# An antibody Fv against the UPF0235 protein VR67_13490

The starting design was an antibody Fv modelled against the bacterial UPF0235 protein VR67_13490, with both its heavy chain (HC) and its light chain (LC) gathered around one target loop.

Target sequence: MLDIREDTGGVTIRVRVQPRASKNQLAGEMDGALKVRLAAPPVDGAANRSCCEFIAGLLGVAKTRVEIVHGHTGRNKTVRVAGITAVEARDRLKY

Starting design: VH: EVQLVQSGAEVKKPGSSVKVSCKASGGTFSDYIYSWVRQAPGQGLEWMGAIDPFEDYANYAQKFQGRVTITADESTSTAYMELSSLRSEDTAVYYCARLYGFGGSLAYWGQGTLVTVSS VL: NFMLTQPHSVSESPGKTVTISCTRSSGSITDEDVQWYQQRPGSAPTTVIYEDDIRPSGVPDRFSGSIDSSSNSASLTISGLKTEDEADYYCQSNDNSLDAHVFGGGTKLTVL

Computed backbone of the complex, before any changes:
């Protein structure tokens, strides 16, 4: 089951990145973390920003609402999404 | 093309501070994470800390907590590392590096800055 | 908090194959990616493997990376050794709990 923590202003979701995908896509759940497949960023593109943009798209929120709060340097990341509830997040992710 | 150009070599006395600059080109500066790694003569690579300028987030290795400050200036596309209370064992080559990909690869390295601490 | 342990040195003849190990002391080697860097004397490191087994553009295909979860280790394998491969090699991974890079101690490769 996907582990989504809610606070008064939003949710926190653990994310595990599978790199080197042909396209960005949702890839299920692993040990409470959301698995995402991400394409390699271009040389002038940012990996963490690409991850946040994809999560924002999945949840239907502005990309400025999504930030990395832990795991900046690795594939296991924790993101915070402002202005959404855990129920809304689970519904949009289908988990 | 990505380039990281560091400031020149420095000779410092014990107890002083040093601030090394790392000017980046290639892409939007604040989109990337910049790490600082040092290497004492004949020794291995030692991570000091990193900055994410977009999130206004810096993190430091425990060994350097309290002595190191990593900052960034988007207007000049420059990252900085300042190390205070210098000791002779801080003599090293200091590198900046820019991360690539999702797994923390230090794909782009500056040329290194030799800091010599001697009395 | 974990360490990455590498052999201090390895040597092999031109044309042969060498493998450099990188063993993680606690937690799983599969938790985070492993990178490998080559450093020639007087130069900055350069990446030869990232994301466990991917070669950057320009790195010869005789360089390969692998993960062995049963021994909790990563390996860099260099086949068809050339004298230009003589360098120091570092593995690196990430400690998620500290959001920090971790380097191995380095391995000096001598090509006899």

Numbering runs sequentially along each chain, and residues without an HC or LC label belong to the target. The loop in question ran from Gly71 to Arg75. Beside it, HC Phe102 lay among Val17, Pro19, Leu38, Pro41 and Ala47, while other HC residues reached the helix bearing Arg49 and the LC met Arg16 and Arg20. All structures and outcomes here are computed predictions, with no experimental test behind them.

Each variant was compared with the parent sequence, meaning the best design up to that point.

## The His72 loop and the Arg20 edge

The first variant carried HC Y57R, replacing a tyrosine that rested against target His72. The modelled interface deteriorated. No reliable pose emerged, so we can only infer that a flexible, charged arginine was a poor substitute for the ring.

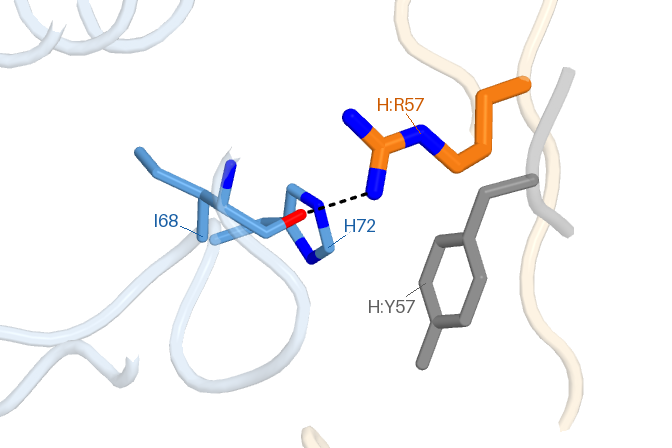
HC Y57R near target Ile68 and His72, with the old side chain gray, the new one orange and target residues blue. These views use one predicted model apiece and draw its polar contacts as dashes; the text counts only contacts that most of the models share.

In LC Y50Q + D99K, the tyrosine had made no lasting target contact, whereas the aspartate had hydrogen-bonded to Gly71, His72 and Thr73. The modelled interface deteriorated sharply, and the Fv could not be placed with confidence. Lysine cannot accept hydrogen bonds as aspartate does, a likely cause, although the framework mutation may have contributed.

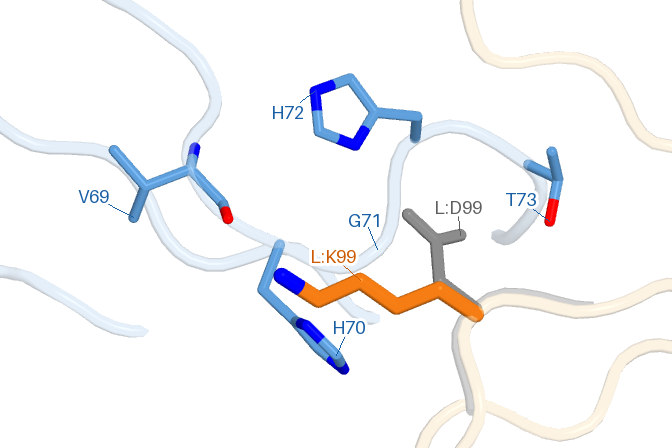
LC D99K, overlaid on the parent's pose, beside target Val69 to Thr73.

LC I54Q + H101I changed an isoleucine lying against target Arg20 and a histidine against Thr73. The modelled interface improved, and this became the parent sequence. LC Gln54 stayed against Arg20, while LC Ile101 only grazed Thr73. A polar amide may suit an arginine neighbour better, but neither mutation was tested alone.

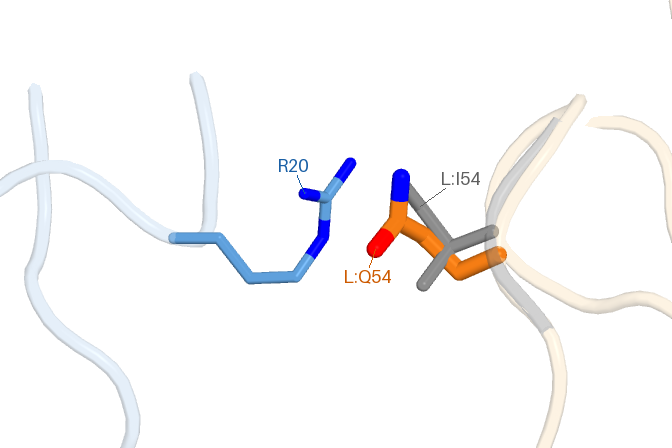
LC I54Q beside target Arg20.

Next came HC G103E + LC E51Y. The glycine had brushed target Thr73 to Arg75, and the glutamate had touched Pro19 and formed a salt bridge with Arg20. A large deterioration of the modelled interface followed, with no dependable pose. Crowding at the glycine position or loss of the charge pair could each have been responsible.

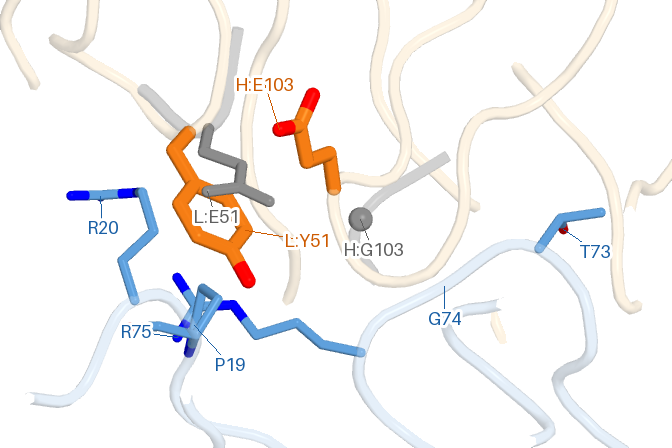
HC G103E + LC E51Y, overlaid on the parent's pose, with target Pro19, Arg20 and Thr73 to Arg75.

## Between the helix and the Glu67 strand

HC E55F replaced a glutamate that hydrogen-bonded to the backbone of target Ile68 but pressed against Glu67, another negative charge. The modelled interface improved greatly, and the mutation was carried forward. The phenylalanine nestled against Asn48, Cys52, Glu67, Ile68 and His72, while HC Asp52 gained a hydrogen bond to Asn48 and HC Ile33 reached Thr73. The ring probably both relieved the repulsion and filled a partly nonpolar hollow.

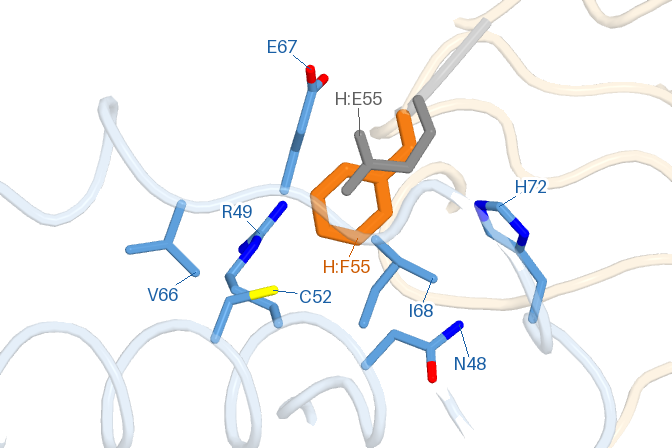
HC E55F among target residues including Asn48, Cys52, Glu67, Ile68 and His72.

With HC Y57T, the tyrosine against target His72 gave way to a short, branched side chain. Here the modelled interface deteriorated severely. Threonine scarcely reached Glu67 or His72, HC Asp52 lost its contacts with Asn48 and His72, and HC Ile33 left Thr73. Although some packing appeared elsewhere, the ring seemed to have supported this whole neighbourhood.

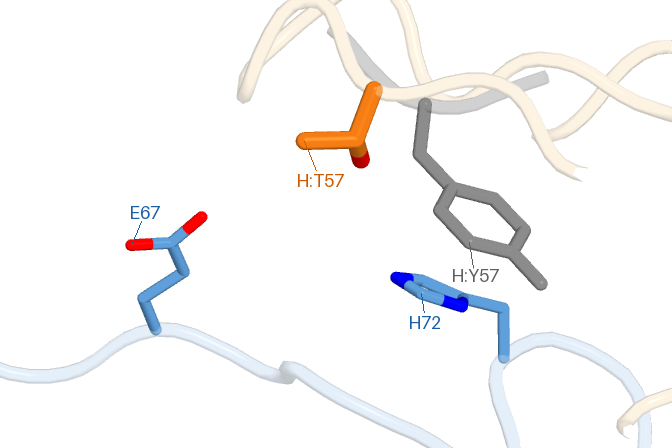
HC Y57T with target Glu67 and His72.

## The helix approach and the loop's flanks

HC T28K + G101V altered a threonine with no consistent target contact and a glycine that skimmed Pro41 and Ala47. The modelled interface deteriorated. Valine packed against Ala47, but lysine sat near the similarly charged Arg49, and two hydrogen bonds vanished, from HC Phe102 to Arg75 and from LC Asp99 to His72. Repulsion, a displaced CDR-H3 loop, or both may have been at work.

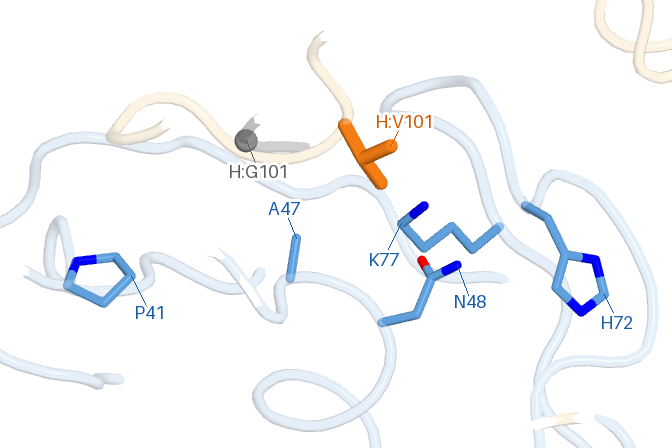
HC G101V with target Pro41, Ala47, Asn48, His72 and Lys77.

HC Y57T + LC N96D changed the tyrosine on target His72 along with an asparagine that hydrogen-bonded to His70 and Asn76. The modelled interface deteriorated steeply. The aspartate still bonded to both partners, but threonine hardly met His72, and HC Ile33 and HC Asp52 lost contacts. Since HC Y57T alone had done similar damage, the aspartate's effect remained unclear.

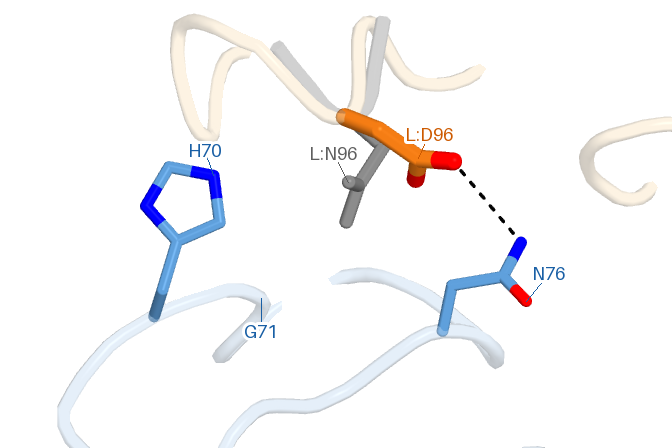
LC N96D with target His70, Gly71 and Asn76.

In HC D31Y + G101W, the aspartate had touched target Ala46 and formed a salt bridge with Arg49, while the glycine had lain lightly by Pro41 and Ala47. The result was a major deterioration of the modelled interface. Tyrosine covered Asp44 to Ala46 and tryptophan met Pro41 and Ala47, but the salt bridge disappeared, as did contacts at His72 and Thr73. The added packing apparently could not repay those losses.

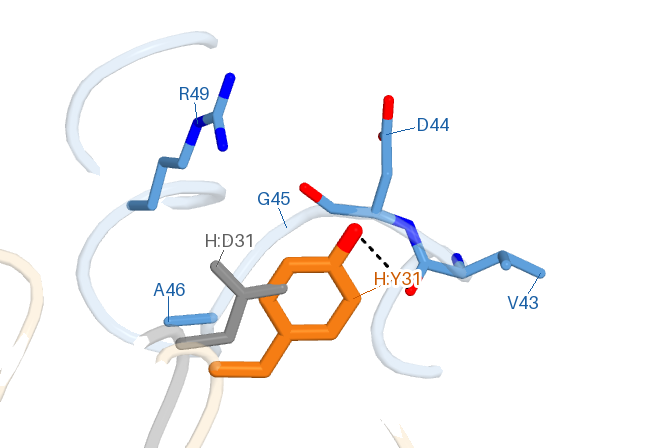
HC D31Y with target Val43 to Ala46 and Arg49.

HC F55S + LC D99K replaced the phenylalanine between the target's helix and strand and the aspartate bonded to Gly71 through Thr73. The modelled interface deteriorated drastically, leaving no trustworthy pose. Serine was presumably too small and lysine chemically mismatched, though their shares could not be separated.

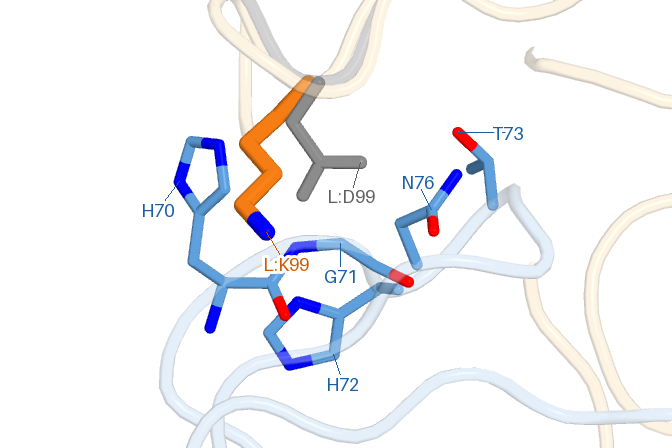
LC D99K, overlaid on the parent's pose, with target His70 to Thr73 and Asn76.

## The loop around Pro41 and Asp44

HC Y32F + P53T changed a tyrosine that hydrogen-bonded to the backbone of target Val43 and a proline with no regular target contact. The modelled interface improved, and both mutations entered the parent sequence. HC Phe32 lay against Asp44 and Gly45, HC Thr53 found no steady partner, and HC Phe55 lost its contact with Asn48. Ring packing or a more flexible CDR-H2 backbone may have helped, but the contacts did not settle which.

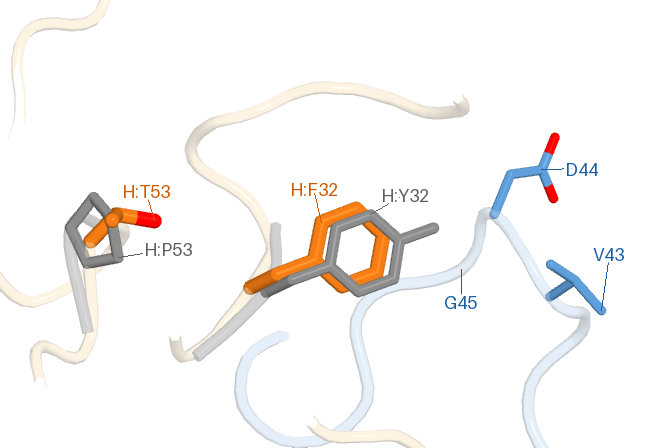
HC Y32F + P53T with target Val43, Asp44 and Gly45.

HC Y100I removed a tyrosine that leaned on target Pro41 and hydrogen-bonded to its backbone. This time the modelled interface deteriorated. Isoleucine merely brushed Asp44, and HC Arg98 lost its hydrogen bond to Val43, although HC Phe102 gained contact with Pro19. The position seemed to need tyrosine's reach and hydroxyl group.

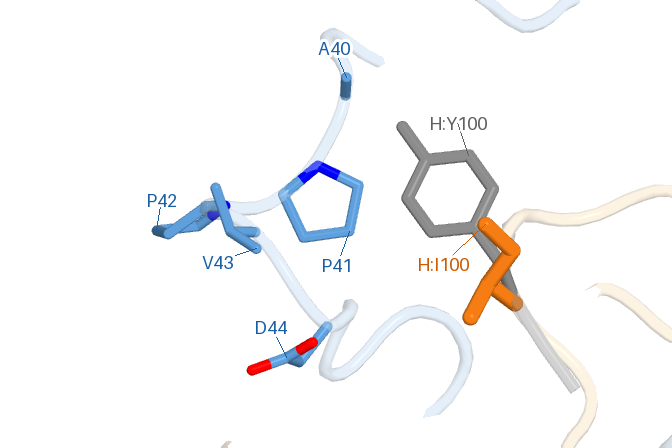
HC Y100I beside target Ala40 to Asp44.

## The Arg16 side and the central loop

In HC G27R + LC T30S, the glycine had grazed target Asp44, and the threonine had bonded through its backbone to Arg16. The modelled interface deteriorated. Both new residues kept those same contacts, with arginine forming no salt bridge, and the small shifts around Arg49 and Thr73 offered no clear explanation.

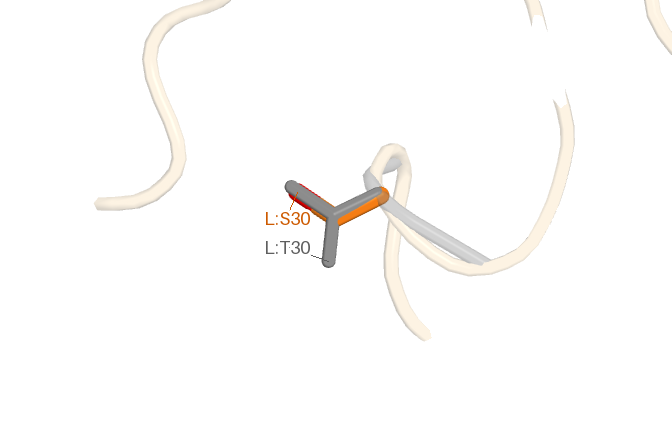
LC T30S, with no target residue near enough to be drawn.

LC D99Q put a longer, neutral amide in place of the aspartate hydrogen-bonded to target Gly71, His72 and Thr73. With it, the modelled interface deteriorated. Glutamine kept a bond to Gly71 but turned to His70, giving up His72 and Thr73, and LC Asn94 lost its packing on the loop. A short carboxylate appeared to fit this turn best, consistent with both variants that had lysine here.

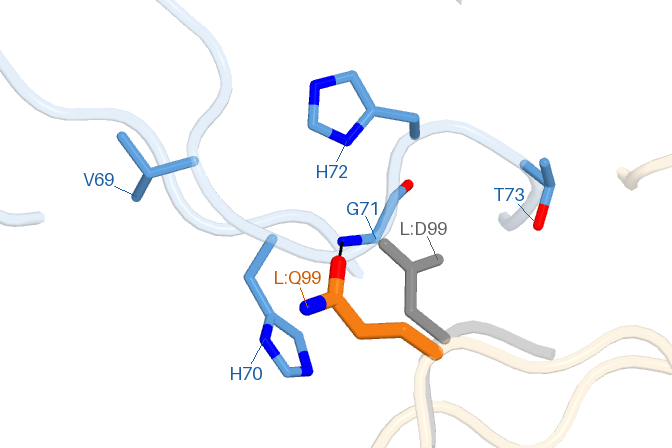
LC D99Q beside target Val69 to Thr73.

HC Y57L + LC D31T changed the tyrosine against target His72 and an aspartate whose backbone bonded to Arg16 and Asn76. The modelled interface deteriorated. Threonine preserved those bonds, whereas leucine hardly reached His72, and some LC packing on Thr73 and Gly74 was lost. Given the other substitutions of HC Tyr57, the missing ring was the likelier cause.

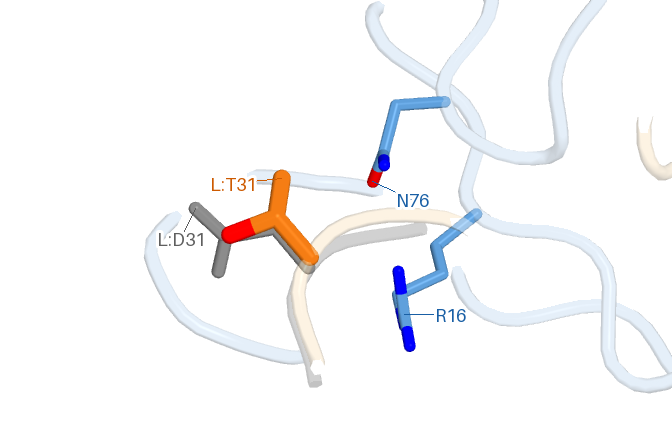
LC D31T with target Arg16 and Asn76.

## The interface as a whole

The best design combined HC Y32F + P53T + E55F with LC I54Q + H101I, and its confidently modelled interface was greatly improved over the start.

Best design: VH: EVQLVQSGAEVKKPGSSVKVSCKASGGTFSDFIYSWVRQAPGQGLEWMGAIDTFFDYANYAQKFQGRVTITADESTSTAYMELSSLRSEDTAVYYCARLYGFGGSLAYWGQGTLVTVSS VL: NFMLTQPHSVSESPGKTVTISCTRSSGSITDEDVQWYQQRPGSAPTTVIYEDDQRPSGVPDRFSGSIDSSSNSASLTISGLKTEDEADYYCQSNDNSLDAIVFGGGTKLTVL

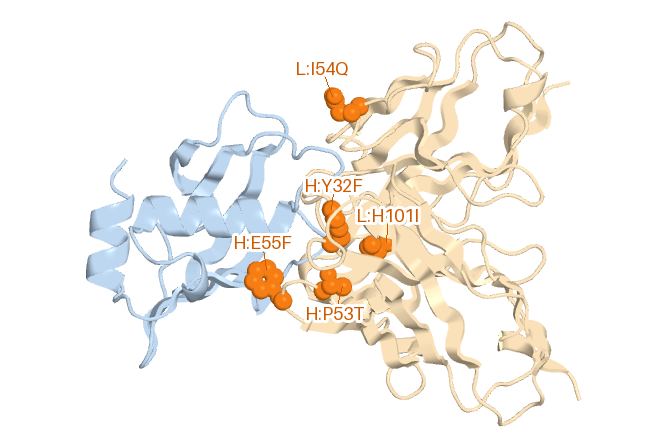
The whole complex, with the target pale blue, the binder pale orange and side chains that differ from the start as orange spheres.

So what did this target want? The predictions favored holding the His72 loop from both sides, with an aromatic ring at HC Tyr57 and a short hydrogen-bond acceptor at LC Asp99. Between the helix and Glu67, they strongly preferred the nonpolar ring of HC Phe55 to an acid. On Pro41 they favored the ring and hydroxyl of HC Tyr100, while HC Phe102, never varied, covered the adjoining hydrophobic patch.

More tentatively, because the evidence came from paired mutations, they favored phenylalanine at HC 32, glycine at HC 101 and HC 103, and acids at HC 31 and LC 51 facing target Arg49 and Arg20. They argued against placing like charges together, putting lysine at LC 99, and adding bulk at the expense of the hydrogen bonds around the central loop.